Side-chain replacements in a nanobody modelled against a HicA family toxin

Target, a type II toxin-antitoxin system HicA family toxin: MPKLPVLSGREIIKALRRAGFEELRQRGSHVIMIRREDRRVVVVPVHGGRDVLPETLRGILRQAGLSPDEFRELLK

Starting nanobody, numbered sequentially along the chain: QVQLVESGGGLVQSGDSLRLSCTASGRSIEDFVMGWYRQAPGKRRELVADILDSARIYYADSVKGRFTISRDNTKDTVYLQMNSLKPEDTAVYYCNALYIYTGKQYWGKGTQVTVSS

Predicted starting complex, target first:
């Protein structure tokens, strides 16, 4: 199985924008994003430049409806 | 649990205005994207407008310039000002609340808007 990359919260947000997500609000260290086309909501933790744990990224991708392969394509 | 009650629908003539209201109970609407959907007979329900705050407002192309969405969080109420109404705007209008942290949605029962030519 392909492994997920190690990314910061800000890098994940940039990738999610390419998938059609837009920022709704930031509450503390959490950025809430929506894709209006299908009304999906994702929550991305942002702690400066710190990398997001792999399990956290897997959860974000499930919320976003993205497979690891689809997400990897957004990073190219 | 959130309950949404719409009001302000009715029968009007082409060119008239109406103002819809939707009042929420159970929770403050502060953390919700509030919106209006409509469904005409034989058609799918479609998003008309939604609002999180003054910087986060969406309108469908078919209503831009004619409809205005607004919200008053102190009254837990969202409004849709509908100007220059057309027969094509005839539909049941539904209030929707989307909780921004989970994506859970709540729906009102709808209010009928009928625009005669």
């Amino acid at each position: 199985m392909p492994k997920l990359p190690v990314l910061s919260g800000r890098e994940i947000i940039k990738a999610l924008r390419r998938a059609g997500f837009e920022e709704l609000r930031q509450r503390g260290s959490h950025v809430i994003m929506i894709r209006r086309e299908d009304r999906r909501v994702v929550v991305v933790p942002v702690h400066g430049g710190r990398d997001v744990l792999p399990e956290t990224l897997r959860g974000i991708l499930r919320q976003a409806g993205l497979s690891p392969d689809e997400f990897r394509e957004l990073l190219k | 649990q959130v309950q949404l009650v719409e009001s302000g629908g009715g029968l009007v003539q082409s060119g008239d205005s109406l103002r819809l209201s939707c009042t929420a109970s159970g929770r403050s609407i502060e953390d919700f994207v509030m919106g209006w959907y409509r469904q005409a007979p034989g058609k799918r329900r479609e998003l008309v407008a939604d609002i999180l705050d003054s910087a986060r407002i969406y309108y469908a192309d078919s209503v831009k310039g004619r409809f205005t969405i607004s919200r008053d969080n102190t009254k837990d109420t969202v409004y849709l000002q509908m100007n220059s109404l057309k027969p094509e705007d005839t539909a049941v209008y539904y209030c929707n609340a989307l909780y921004i942290y989970t994506g859970k949605q709540y729906w009102g029962k709808g209010t009928q808007v009928t625009v005669s030519s």

All structures and outcomes were computed rather than measured, so experiments might show different effects on binding.

Trial 1 made L98G in the nanobody's CDR3, and computed binding went down. L98 had rested against R39 on a target strand, whereas the variant could not be placed with confidence. Glycine probably removed useful nonpolar contact with the arginine's hydrocarbon stem.

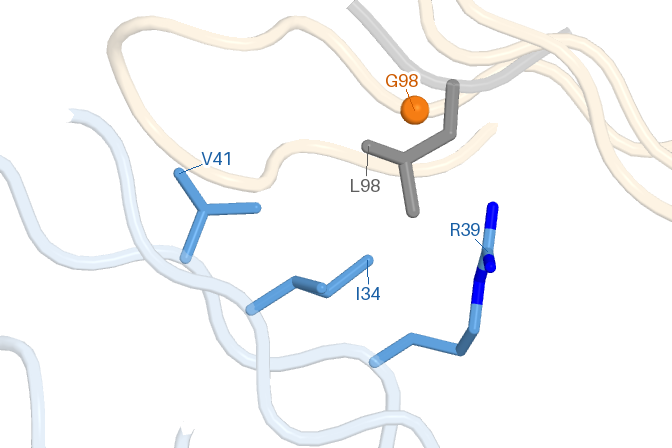
L98G near target I34, R39 and V41, with the old side chain gray, the new one orange and target residues blue. Dashes in these pictures mark polar contacts in a single prediction; the description keeps to bonds found in a majority of the models.

Trial 2 combined L98F/I100T/G103R in CDR3 and ranked worse. F98 reached target I34 and V41 as well as R39, and R103 lay against V41 and hydrogen-bonded to its backbone. The smaller, more polar T100 kept target L24 but lost the isoleucine's contact with R25. The added contacts brought no net benefit, and no single replacement could be blamed.

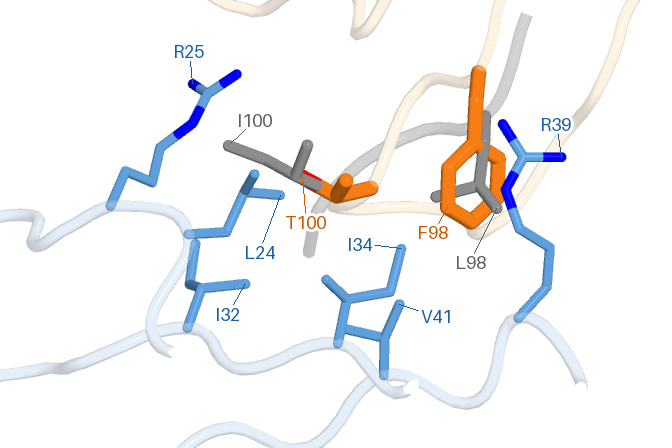
I100T and L98F with target L24, R25, I32, I34, R39 and V41.

In trial 3, R56Y in CDR2 was predicted to be beneficial and became the incumbent. The arginine had hydrogen-bonded to the backbone of target E23. Tyrosine instead lay across target E22, L24, I34 and R36 and hydrogen-bonded to R36, while binder D53 gained a salt bridge to target R25. The ring plausibly covered this partly hydrophobic patch better, and it removed a positive charge from an arginine-rich neighborhood.

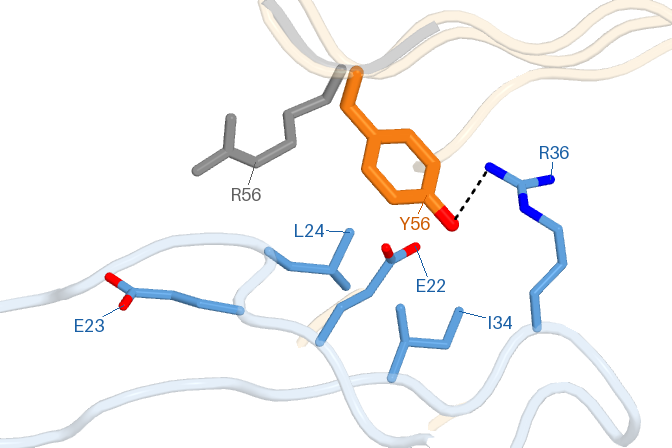
R56Y with target E22, E23, L24, I34 and R36.

Trial 4 introduced L98Y, which was computed to be highly unfavorable. The incumbent's leucine touched target I34 and R39, but the tyrosine variant yielded no reliable complex. A rigid ring with a polar tip may have fitted this site poorly.

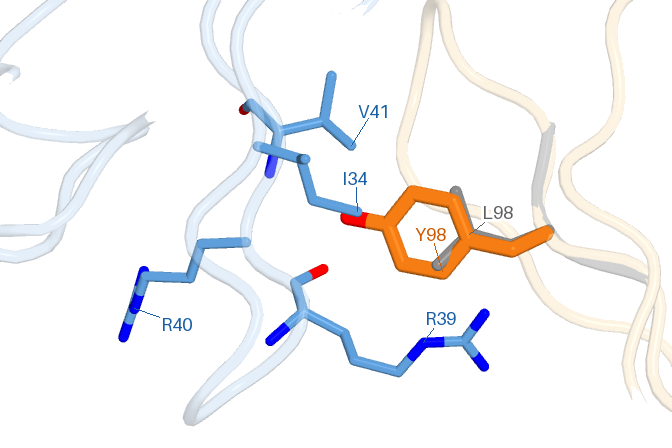
L98Y laid onto the earlier design's pose, with target I34, R39, R40 and V41.

With G103M in trial 5, computed binding fell sharply. This CDR3 glycine had only grazed target V41, and methionine left the binding mode uncertain. Size alone seemed an insufficient explanation, since arginine had been accommodated here in trial 2.

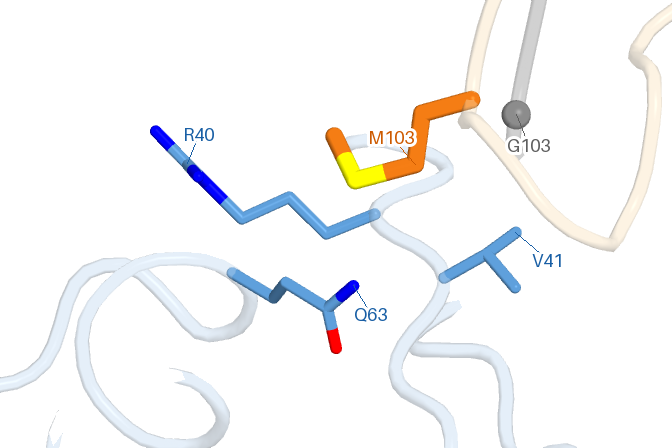
G103M with target R40, V41 and Q63.

Trial 6, Y56E/I100P/Y101K, ranked far worse. No dependable pose emerged after the loss of Y56 from its patch, I100 from target L24, R25 and I32, and Y101 from target R27 and I32. Proline may have distorted CDR3 and lysine may have been repelled by R27, but these effects were not separated.

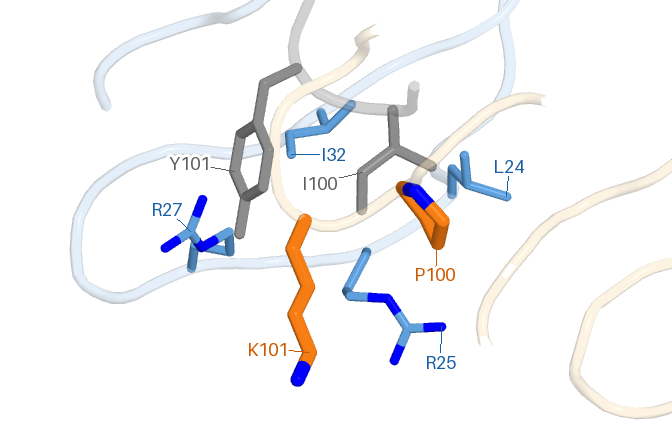
I100P and Y101K with target L24, R25, R27 and I32.

Trial 7 placed D31Y in CDR1 and was expected to reduce affinity. The aspartate had formed salt bridges with target R25 and R27. Tyrosine lay against R27 and hydrogen-bonded to it, which apparently did not compensate for the lost charge pairing.

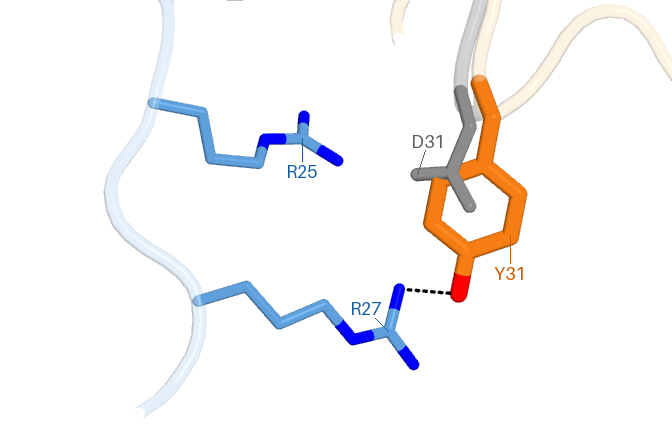
D31Y with target R25 and R27.

In trial 8, the CDR2 combination L52F/A55S/Y58D ranked better and was carried forward. F52 covered target L24 and R25 as leucine had. S55 came just within reach of target R36, while D58 largely gave up the tyrosine's contact with it. Binder Y101 gained a hydrogen bond to target R25, but binder D50 and D53 lost salt bridges to R36 and R25, respectively. These mixed changes did not clearly explain the gain or tie it to one replacement.

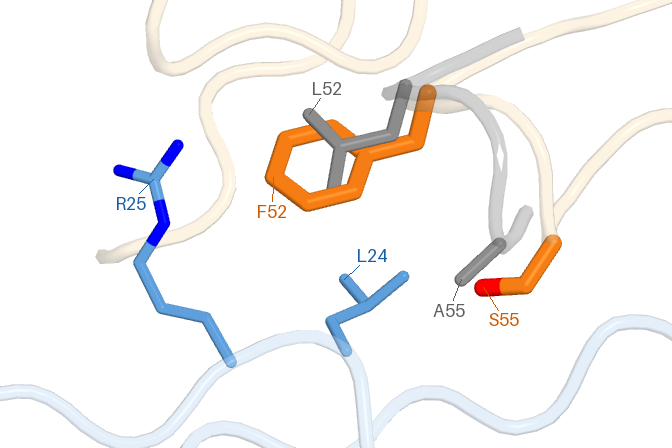
L52F and A55S with target L24 and R25.

Trial 9 made D58Q, and computed binding went up, giving a new incumbent. Aspartate had scarcely reached R36, in a target loop. Glutamine settled against it, and the backbone of binder I57 gained a hydrogen bond to the same arginine. Reach appeared to matter more here than a negative charge.

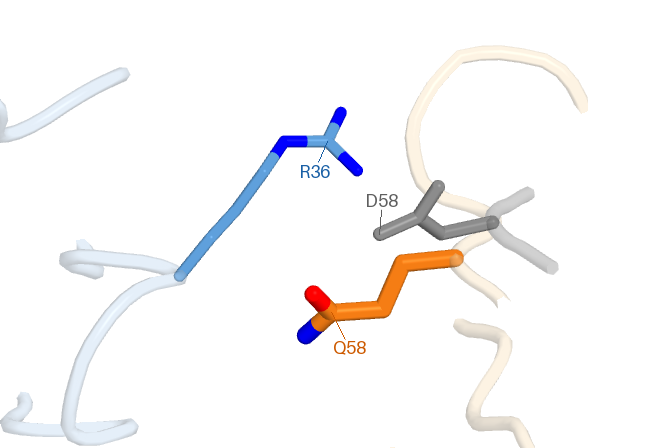
D58Q with target R36.

Trial 10 combined F52W/Y56N/Y101L and was predicted to be strongly deleterious. W52 retained target L24, but N56 made only glancing contact with E22 and R36. L101 kept target I32 while losing R27 and the hydrogen bond to R25. The backbone bonds from binder S55 and I57 to R36 also disappeared. Either tyrosine replacement could have contributed, and the tryptophan's own effect remained unknown.

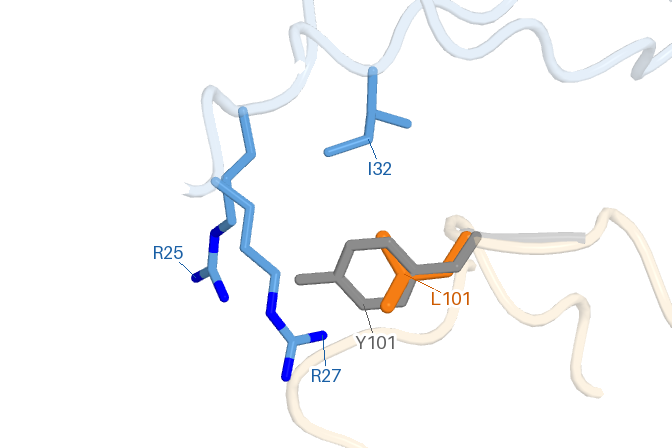
Y101L with target R25, R27 and I32.

For S55G in trial 11, computed binding dropped steeply. Binder S55 had bonded to target R36 through its backbone, a group that glycine retains, yet the variant could not be confidently positioned. Added flexibility may have unsettled the CDR2 turn presenting that backbone.

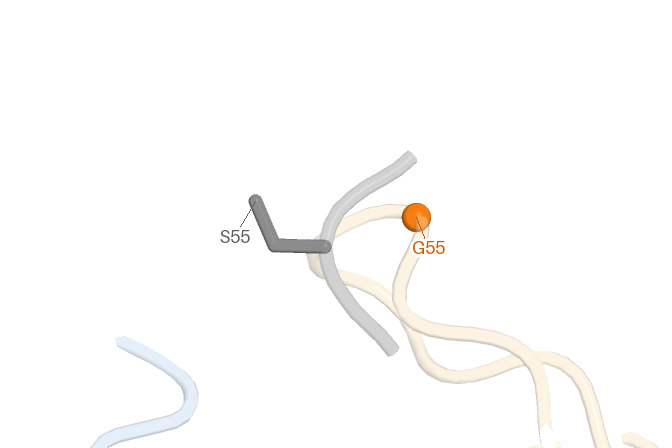
S55G laid onto the earlier design's pose, with no target residue close enough to be drawn.

Trial 12 tested L98A, which ranked much worse. Alanine hardly reached target R39, against which leucine had rested. Together with the glycine result, this suggested that a short side chain left the site underfilled.

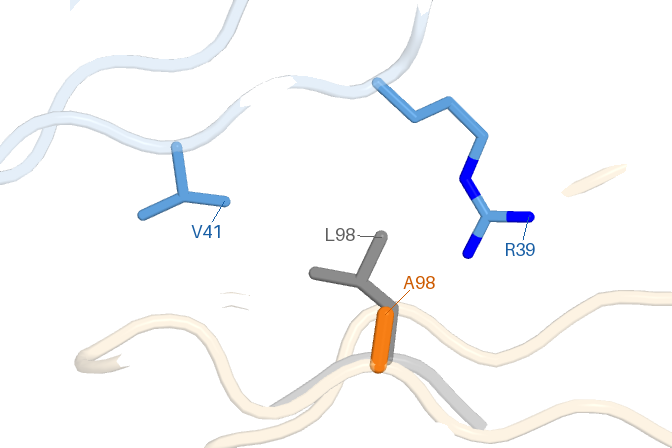
L98A with target R39 and V41.

In trial 13, D50L/L98F/Y101F was computed to be very unfavorable. No credible complex was obtained. The replacements removed the CDR2 carboxylate paired with target R39, enlarged the leucine beside that arginine, and deleted the tyrosine hydroxyl that probably bonded to target R25. Any of these could have been costly.

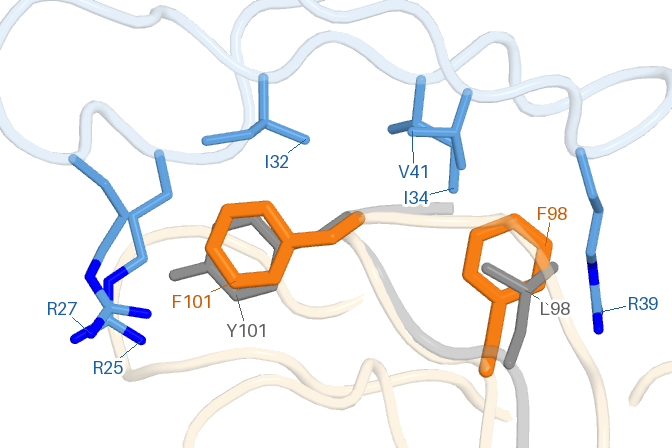
Y101F and L98F with target R25, R27, I32, I34, R39 and V41.

Trial 14 made Y56N alone and was expected to reduce affinity greatly. Of the tyrosine's contacts with target E22, L24, I34 and R36, asparagine kept only L24. The backbone bonds from binder S55 and I57 to R36 were again lost, although binder D50 regained its salt bridge there. The ring thus seemed both to cover the patch and to hold CDR2 against R36, and its removal could have accounted for the outcome of trial 10.

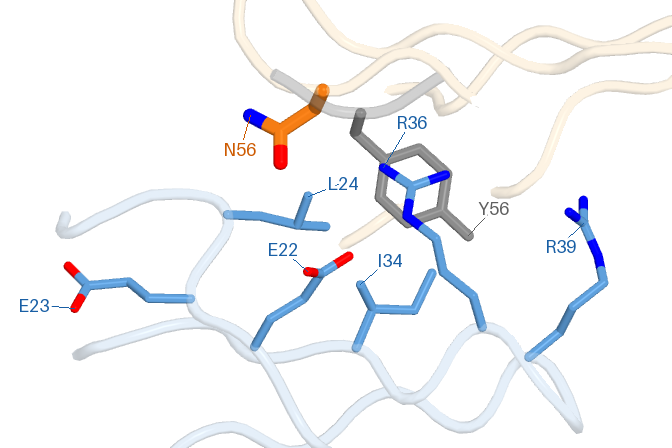
Y56N with target E22, E23, L24, I34, R36 and R39.

S55L, in trial 15, was predicted to be neutral, and the incumbent was retained. Leucine preserved the backbone hydrogen bond to target R36. Because serine and leucine served equally and glycine did not, this position appeared to need a side chain mainly to restrain the backbone.

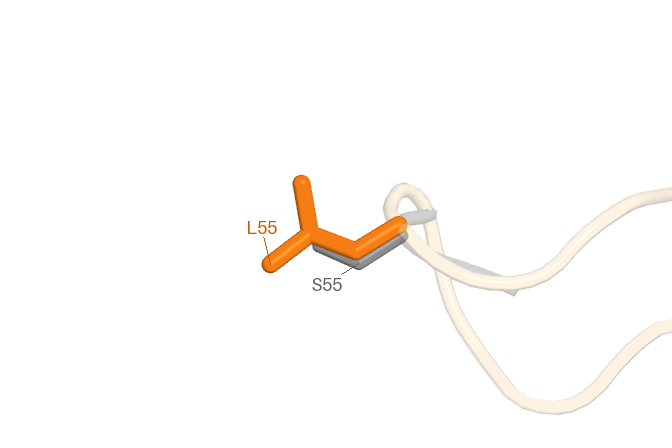
S55L, with no target residue close enough to be drawn.

Trial 16 made L98F alone, which ranked far worse. Phenylalanine touched target I34 and V41 in addition to the leucine's partner, R39, so the contacts did not explain the decline. With both smaller and aromatic replacements disfavored, the site appeared to select for leucine's size and shape.

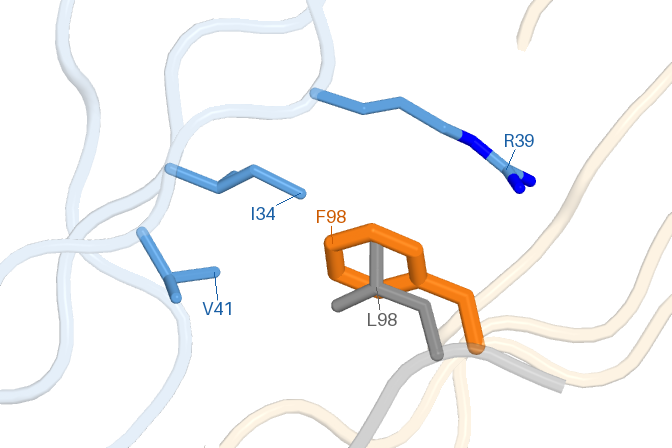
L98F with target I34, R39 and V41.

The best design was the incumbent from trial 9, which differed from the start by L52F/A55S/R56Y/Y58Q. It ranked far better than the starting nanobody and had a confidently predicted interface.

Final sequence: QVQLVESGGGLVQSGDSLRLSCTASGRSIEDFVMGWYRQAPGKRRELVADIFDSSYIQYADSVKGRFTISRDNTKDTVYLQMNSLKPEDTAVYYCNALYIYTGKQYWGKGTQVTVSS

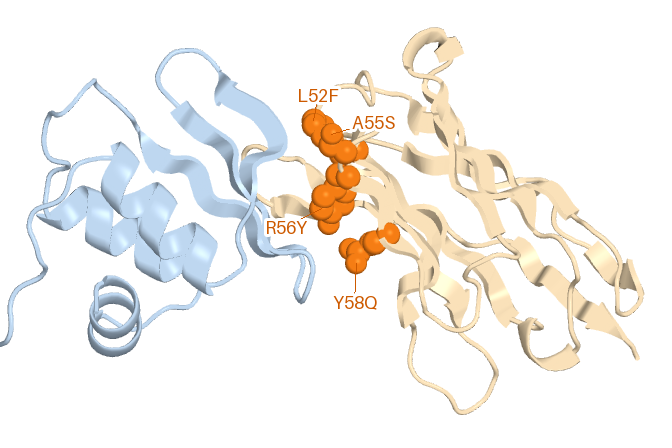
The final complex, with the target pale blue, the binder pale orange and side chains that differ from the start shown as orange spheres.

Overall, the predictions favored a binder that covered the target's hydrophobic L24, I32 and I34 while engaging the surrounding arginines. In CDR2, this meant tyrosine at 56 across target E22, L24, I34 and R36, with nonpolar F52 also on L24. Target R36 was best served by glutamine at binder 58 and by backbone bonds from 55 and 57, with serine or leucine acceptable at 55. Target R39 was held by binder Y37, D50, N96 and Q105, with a medium-sized aliphatic leucine at 98. On the target's R25 side, the models preferred aspartate to tyrosine at binder 31, and retained I100 against L24 and R25 and Y101 against R25, R27 and I32, although D50, I100 and Y101 were changed only in combinations. The predictions disfavored small or aromatic residues at 98, asparagine at 56, glycine at 55 and methionine at 103, and they did not reward extra contacts for their own sake.